Client: My target is a winged helix-turn-helix transcriptional regulator from Cetobacterium, possibly just one domain of it: MKIREKYTCPLELAYDILKGKWKMVILYQIHWRGKASLSELENDIVGINQKMLLQHLKELMKFGFVEKYNYEGYPLRVEYFLTENRGKKVVKVLEMMQDIGKEILDEIEK

My starting binder is a nanobody: DVQLQESGGGLVQAGGSLRLSCAASGSVSSFQVMGWWRQAPGKEREFVARIDRKGDTLLADSVKGRFTISIDSAENTLALQMNRLKPEDTAVYYCFAFKFYPYWGQGTQVTVSS

In silico complex, binder last:
């Protein structure tokens, strides 16, 4: 993702980074697990493939939401976790979004 | 809807042990993740431990070596064994289960006196 030359509001930048089908769900899955492997995220996020998952993780790491840990030894393992500052801040936003989504879904169900 | 109920909290002296249990209305094996968070007065709720469907565990650095998380399939419960308790462990402990949405118990008070 490229940063725009001009923004009306910093909210637009945050939205550009987080928007799309998968990024918010990826962050939320990592949060509730504490740490997550690539396979755990791929298995539990409906419809994502490994290529898209890696692309999104790379972008989320670039903007300081996610970090990875490379385990030494065999088998090679990589795990992802949310950063202490920006990662924790975004979780509060996602929790509010989920609450809104749950409320609307319950109304649709009747 | 998923219902979670914690038990096993109480008052204990520093250095002591407690075992928390969490009963779920559905099968504990059906959740993607189960775990424990805690909240001390005036502080944010913080992660303590979680266990996934494969039995893989993760504990917060502050409790590593002292706490153990497990699932008892026969009892259909999640457990947290807490050893060498410190006053800093004083908090309300919440059972948590994740299956597309986070479900929370009502919490059980753990108080560690010096």
């Amino acid at each position: 993702m490229k940063i725009r030359e001009k923004y009306t509001c910093p909210l637009e930048l945050a939205y550009d980074i987080l928007k799309g089908k998968w990024k918010m769900v990826i962050l939320y899955q990592i949060h509730w697990r504490g740490k997550a492997s690539l396979s755990e995220l791929e298995n539990d996020i409906v419809g994502i493939n490994q290529k898209m998952l890696l692309q999104h993780l790379k972008e989320l790491m670039k903007f300081g939401f996610v970090e990875k840990y490379n385990y030494e030894g065999y088998p090679l393992r990589v795990e992802y976790f949310l950063t202490e500052n920006r990662g924790k801040k975004v979780v509060k936003v996602l929790e509010m979004m989920q609450d809104i989504g749950k409320e609307i879904l319950d109304e649709i169900e009747k | 809807d998923v219902q979670l109920q914690e038990s096993g909290g109480g008052l204990v002296q520093a250095g002591g042990s407690l075992r928390l249990s969490c009963a779920a209305s559905g099968s504990v094996s059906s959740f993607q993740v189960m775990g424990w968070w805690r909240q001390a007065p005036g502080k944010e709720r913080e992660f303590v431990a979680r266990i996934d469907r494969k039995g893989d565990t993760l504990l917060a650095d502050s409790v590593k070596g002292r706490f153990t998380i497990s699932i008892d399939s026969a009892e259909n419960t999640l457990a947290l064994q807490m050893n060498r308790l410190k006053p800093e462990d004083t908090a309300v402990y919440y059972c948590f289960a994740f299956k597309f949405y986070p479900y929370w118990g009502q919490g059980t008070q753990v108080t560690v006196s010096s």

What does the site look like?

Consultant: It combines the target's helical residues Y28, Q29, H31, W32, R33, E40, D44, Q98, K102 and L105 with a loop, G34 to A36. The nanobody surrounds target W32 with W37, F96, F98, P102 and W104, while its CDR2 lies against R33 and the loop. Numbering is sequential along each chain, with no antibody scheme.

Every structure and binding effect here is computed, and none is measured. Each variant is compared with the parent, the best design so far, and its edits carry forward only if it improves on that parent.

Client: Binder R50, in CDR2, rests against target R33 and hydrogen-bonds to its backbone. Tell me whether R50E affects binding.

Consultant: It seems to: predicted binding weakens sharply, and no reliable pose remains. Glutamate is shorter and cannot donate that hydrogen bond, which probably costs the binder an anchor.

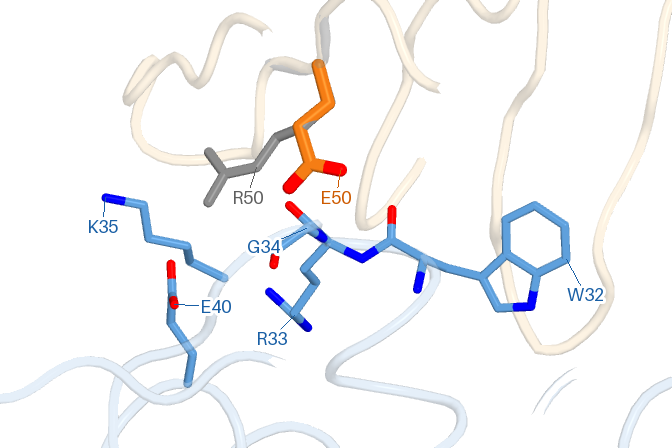
R50E overlaid on the parent's pose near target R33 and E40, with the old side chain gray, the new one orange and target residues blue. These views use one predicted model apiece and draw its polar contacts as dashes; some don't hold up in repeat predictions, and the text doesn't count them.

Client: Binder L58, in CDR2, touches target G34 and K35. In CDR3, F96 lies on target W32 and F100 grazes Q98. Would L58V+F96Y+F100Y hurt the grip?

Consultant: No, predicted binding holds steady. V58 keeps only K35, Y96 hydrogen-bonds to the W32 backbone, and Y100's backbone bonds to Q98. Binder F47 reaches G34 and R50 forms a salt bridge with target E40, but binder K64 nears the similarly charged K35. Gains and costs may cancel.

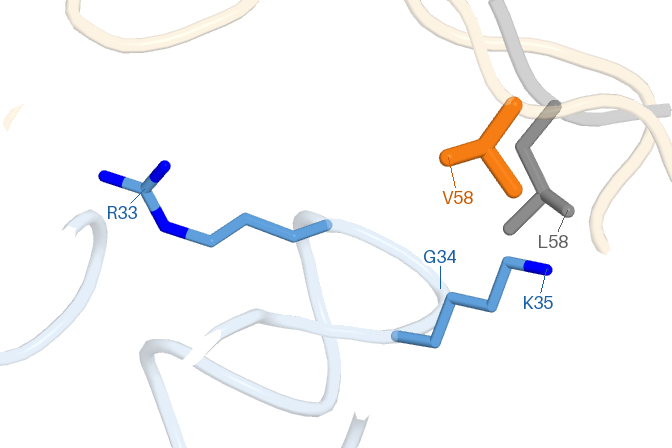
L58V beside target R33, G34 and K35.

Client: Explain how L58A alone, at that contact with target G34 and K35, changes binding.

Consultant: It boosts predicted binding and becomes the parent. A58 still touches K35, framework F47 now meets target R33 and G34, and R50 pairs with E40, although binder F98 loses Q29. The smaller side chain probably lets its neighbors settle against the loop.

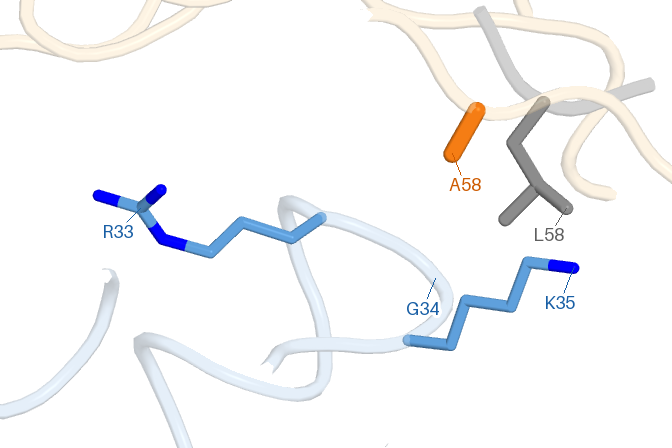
L58A beside target R33, G34 and K35.

Client: Binder R50 now bonds to the backbones of target R33 and K35 and pairs with E40. Does R50D leave binding unchanged?

Consultant: No, predicted binding falls steeply, and the binder cannot be placed with confidence. Like glutamate, aspartate presumably forfeits the backbone bonds and brings a negative charge toward E40.

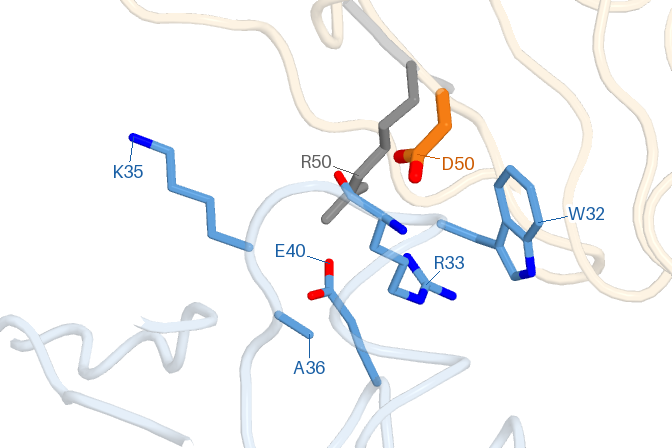
R50D near target R33, K35 and E40.

Client: Binder Q32, in CDR1, lies against target D44 and hydrogen-bonds to its backbone. Does Q32N affect binding?

Consultant: It seems to: modelled binding weakens. N32 only brushes target R33 and D44. Asparagine offers the same amide on a chain one carbon shorter, so reach probably matters.

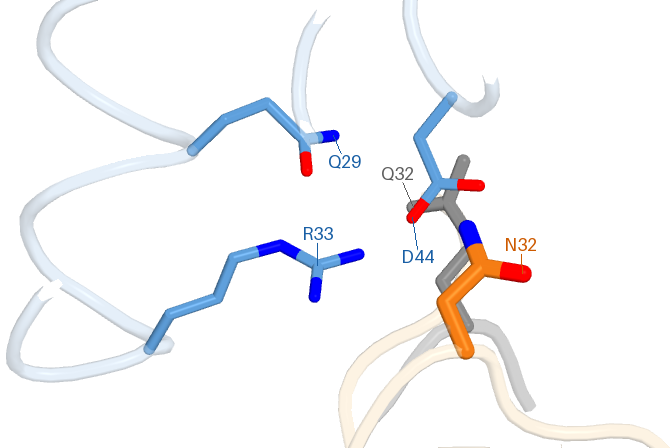
Q32N near target Q29, R33 and D44.

Client: Binder Y101, in CDR3, contacts target Q98 and K102 and hydrogen-bonds to D99. Would Y101D hurt?

Consultant: No, binding is expected to stay level. D101 keeps both contacts, trades the D99 bond for one to target Y28, and forms a salt bridge with K102. Binder F98 also regains Q29. The new polar contacts may simply compensate for losing the ring.

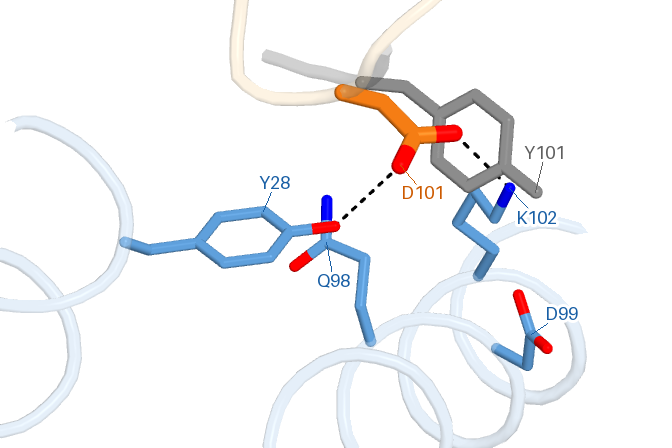
Y101D among target Y28, Q98, D99 and K102.

Client: Binder Q32 holds target D44, F96 lies on W32, and F100 touches L105 while its backbone bonds to Q98. How does Q32S+F96Q+F100W change binding?

Consultant: It erodes predicted binding, and the pose shifts. S32 hydrogen-bonds to target R33 and D44, Q96 stays on W32, and W100 only skims Q29 and Q98. Binder K54 gains a salt bridge with E40, but framework W37 loses H31, F47 loses R33 and G34, and binder R53 nears the positive R33. The lost packing may outweigh the new bonds, though no single edit can be blamed.

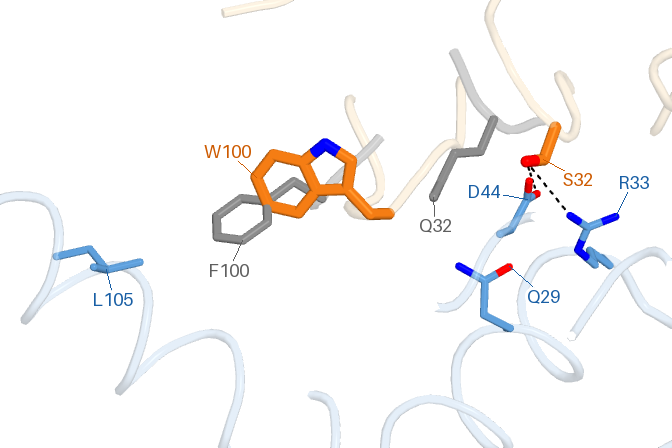
Q32S and F100W with target Q29, R33, D44 and L105.

Client: Does F100R alone, where the binder touches target L105 and Q98, leave binding unchanged?

Consultant: Essentially yes, in the prediction. R100 loses L105 but keeps the bond to Q98, which comes from the binder's backbone and needs no particular side chain. The contact with L105 seems to contribute little.

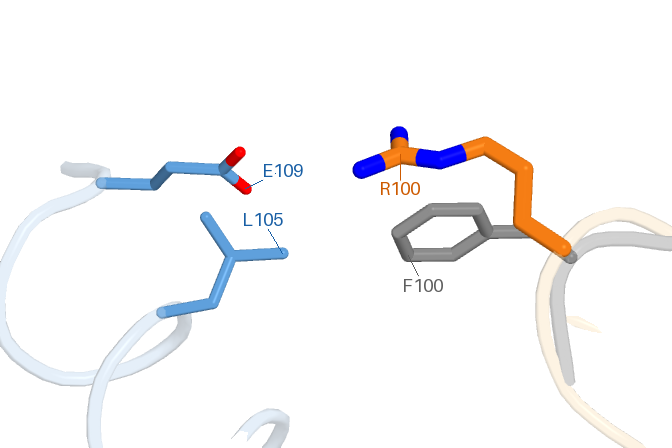
F100R near target L105 and E109.

Client: Back to binder Q32 and its hold on target D44. Tell me whether Q32K affects binding.

Consultant: It seems to: predicted binding weakens. K32 makes only faint contact with D44, and binder A58 loses K35. An opposite charge nearby does not guarantee a salt bridge, and glutamine's amide apparently fits better.

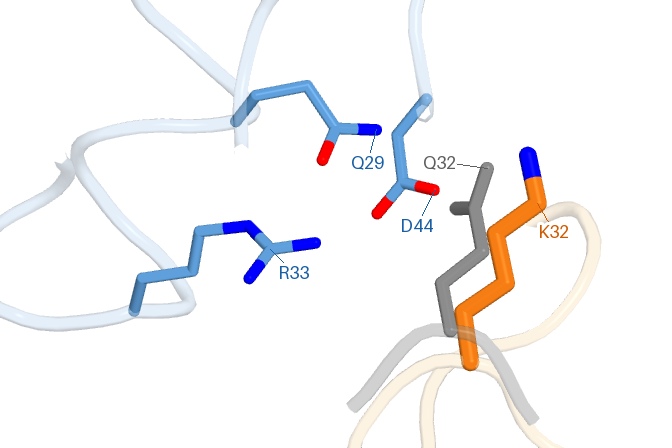
Q32K near target Q29, R33 and D44.

Client: Binder R50 grips target R33, K35 and E40, D52 in CDR2 sits near the like-charged E40, and Y101 meets Q98, D99 and K102. Would R50Q+D52L+Y101H hurt?

Consultant: Yes, predicted binding weakens greatly, leaving no trustworthy pose. Losing R50 is the likeliest cause, given its single replacements, but the other edits may contribute.

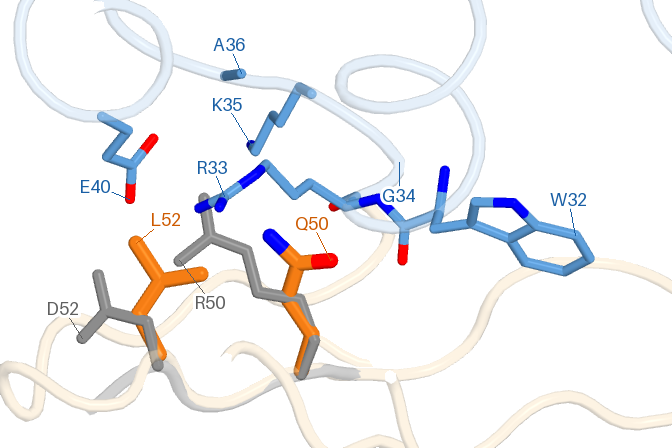
R50Q and D52L overlaid on the parent's pose near target R33, K35 and E40.

Client: Binder K54, in CDR2, grazes target N43, A58 touches K35, and Y101 meets Q98, D99 and K102. Explain what K54S+A58L+Y101G does.

Consultant: It erodes predicted binding severely, and no dependable pose emerges. Leucine undoes the earlier gain, but the starting design had a pose with it, so more is probably involved. Glycine removes the side chain at 101 and may loosen CDR3.

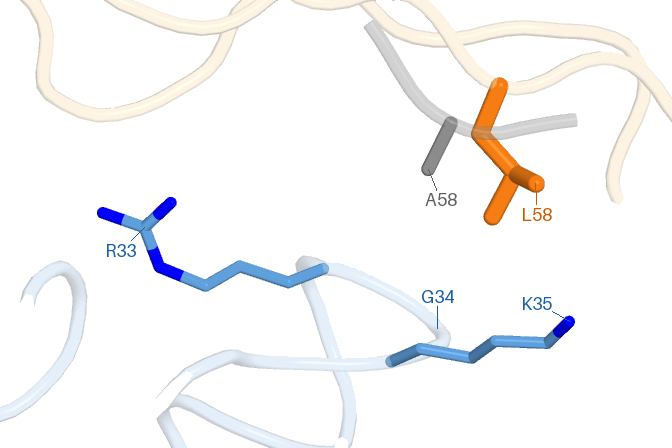
A58L beside target R33, G34 and K35.

Client: In this parent, binder F98 in CDR3 rests on target Y28 and W32. Does F98Y leave binding unchanged?

Consultant: No, predicted binding goes up, and this becomes the parent. Y98 keeps W32, loses Y28 and shows no new hydrogen bond, so the contacts don't explain the gain.

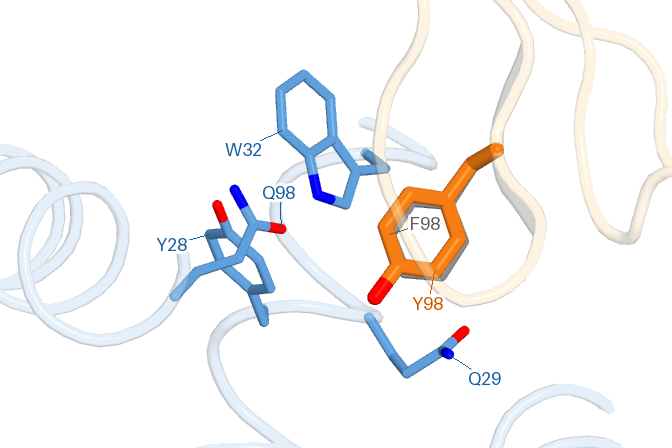
F98Y among target Y28, Q29, W32 and Q98.

Client: Binder K54 still just grazes target N43. Does K54N affect binding?

Consultant: It doesn't appear to in the prediction. N54 touches N43 just as lightly, suggesting that this peripheral position has little need for a charge.

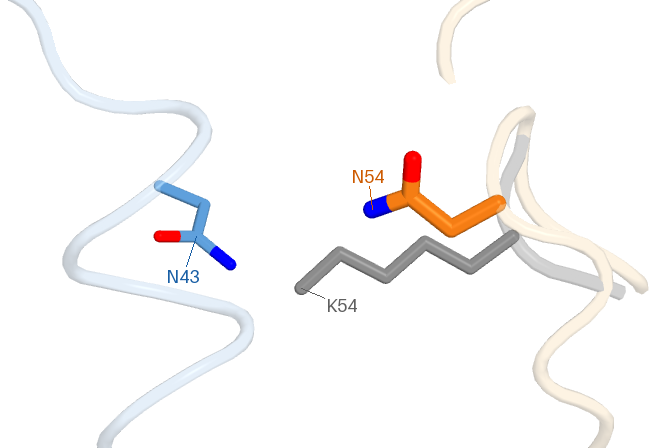
K54N near target N43.

Client: Binder K99, in CDR3, has no lasting contact with the target. Would K99R hurt?

Consultant: No, binding is expected to hold. R99 keeps the charge and likewise stays off the target. Binder V33 loses target R33, with no evident cost.

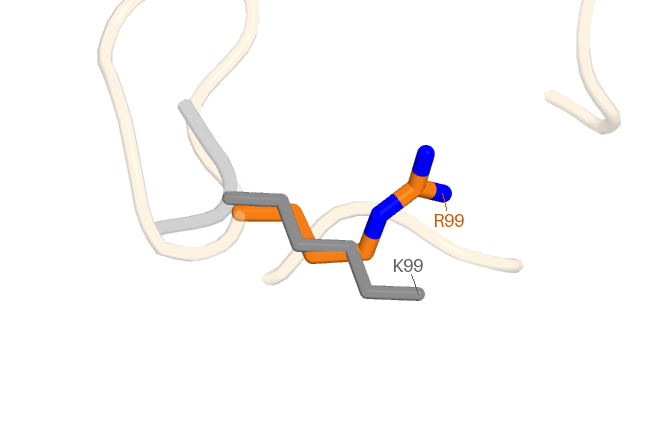
K99R, with no target residue close enough to draw.

Client: Binder V33, in CDR1, touches target R33, while F96 and Y98 both lie on target W32. How does V33L+F96N+Y98E change binding?

Consultant: Predicted binding drops heavily, with no convincing pose. Swapping two rings for smaller polar groups probably dismantles the pocket around W32, although the three edits cannot be separated.

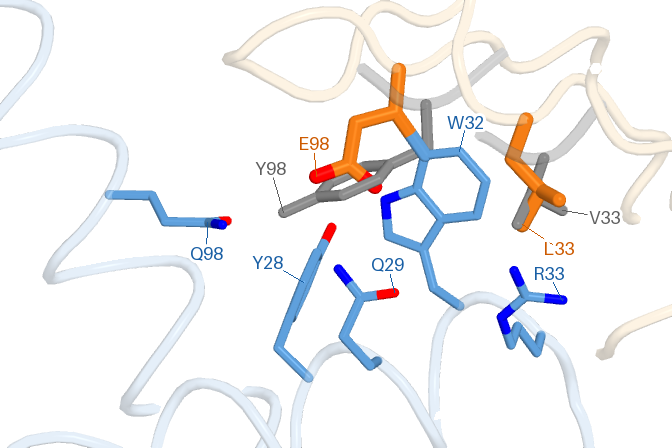
Y98E and V33L near target Y28, W32 and R33.

Client: Binder V33 touches target R33, D52 now forms a salt bridge with R33 but remains near E40, and K54 grazes N43. Does V33F+D52T+K54Q leave binding unchanged?

Consultant: No, predicted binding rises, making this the parent. F33 contacts both target W32 and R33, T52 only brushes R33 and E40, and Q54 has no persistent contact. Another ring on W32 and less repulsion from E40 could both help, despite the lost salt bridge, but neither effect is isolated.

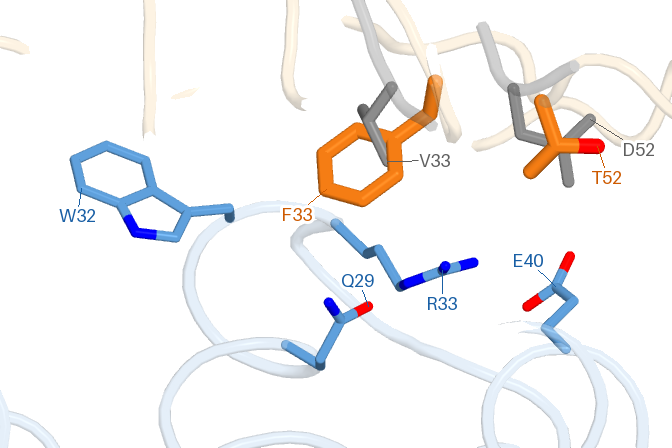
V33F and D52T near target W32, R33 and E40.

Client: Binder R50 holds target R33, K35 and E40, Y98 lies on W32, and Y101 contacts Q98 and K102. Tell me whether R50T+Y98Q+Y101I affects binding.

Consultant: It seems to: modelled binding is far weaker, and the binder's placement becomes uncertain. Threonine probably cannot span arginine's partners, and glutamine removes a ring from W32, so there are several suspects.

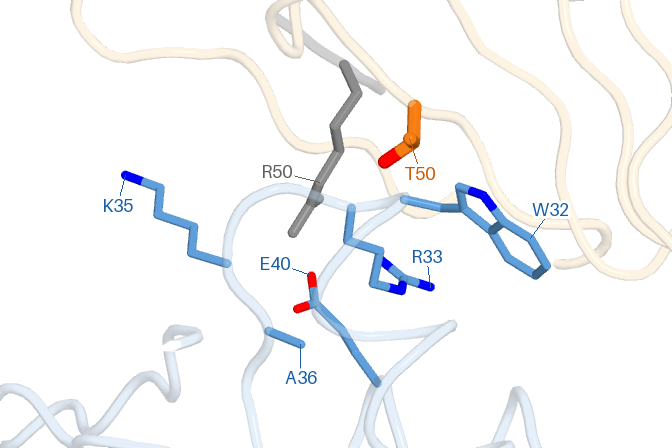
R50T near target R33, K35 and E40.

Client: Binder P102, in CDR3, touches target W32 as Y98 does, and R50 has those same three partners. Would R50Y+Y98S+P102F hurt?

Consultant: Yes, predicted binding suffers badly, with no credible pose. Tyrosine lacks arginine's charge and multiple hydrogen-bond donors, serine offers W32 little surface, and phenylalanine may reshape CDR3. Any of these could contribute.

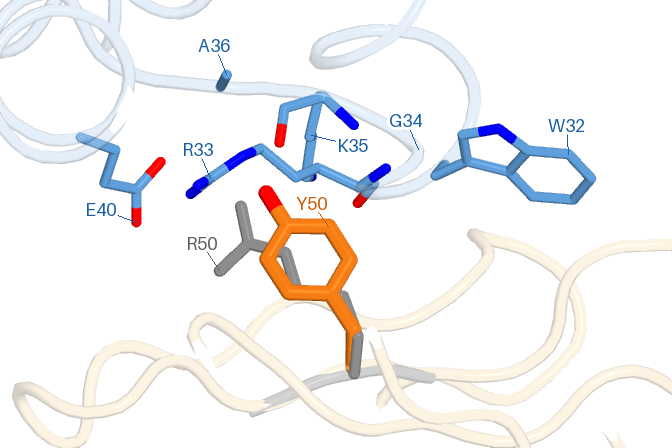
R50Y overlaid on the parent's pose near target R33, K35 and E40.

Client: Binder Q32 now bonds to target Q29 as well as the D44 backbone, Q54 has no regular partner, and Y98 lies on W32. Explain what Q32E+Q54T+Y98F does.

Consultant: It erodes predicted binding. E32 gains a salt bridge with target R33, but loses both hydrogen bonds and sits near the negative D44. T54 stays clear of the target, and F98 keeps W32. Losing the amide and reversing the helpful F98Y edit are both plausible costs.

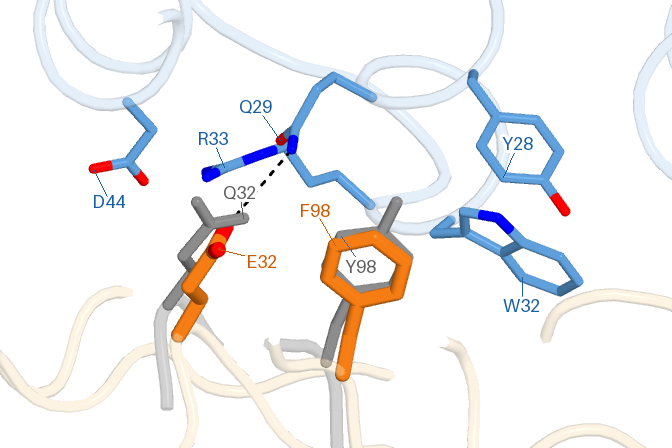
Q32E and Y98F near target Q29, W32, R33 and D44.

Client: Which design is best overall?

Consultant: The one carrying V33F+D52T+K54Q+L58A+F98Y. It has a confidently modelled interface and is predicted to bind far better than the start: DVQLQESGGGLVQAGGSLRLSCAASGSVSSFQFMGWWRQAPGKEREFVARITRQGDTALADSVKGRFTISIDSAENTLALQMNRLKPEDTAVYYCFAYKFYPYWGQGTQVTVSS

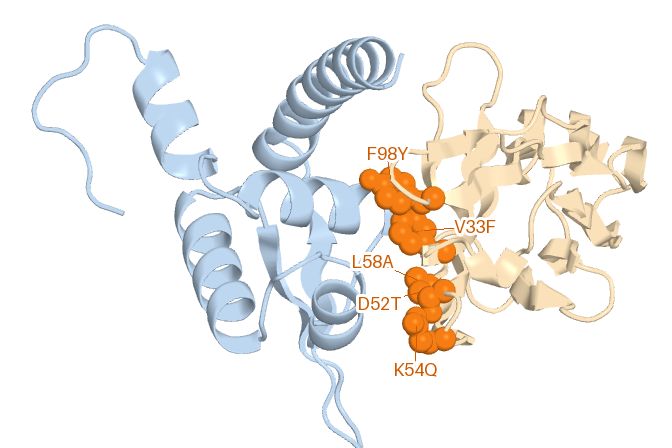
The final complex, with the target pale blue, the binder pale orange and side chains that differ from the start as orange spheres.

Client: What does this target want from a binder?

Consultant: The predictions favor a largely aromatic pocket around target W32, built from binder F33, W37, F96, Y98, P102 and W104, with tyrosine preferred to phenylalanine at 98. They favor arginine at binder 50, which reaches the backbones of target R33 and K35 and the charge of E40. Every variant replacing it loses a reliable pose. At binder 32, they favor glutamine's long, neutral amide between target Q29 and D44, and at 58 a small alanine, with F47 lying against target R33 and G34.

Binder positions 54, 99 and 100 look more forgiving, and 101 accepts tyrosine or aspartate. The predictions argue against acids at 50, bulk at 58 and, less certainly, combinations that strip rings from around target W32. They also caution against judging an edit by a new salt bridge alone, since several variants gain one without any improvement in predicted binding.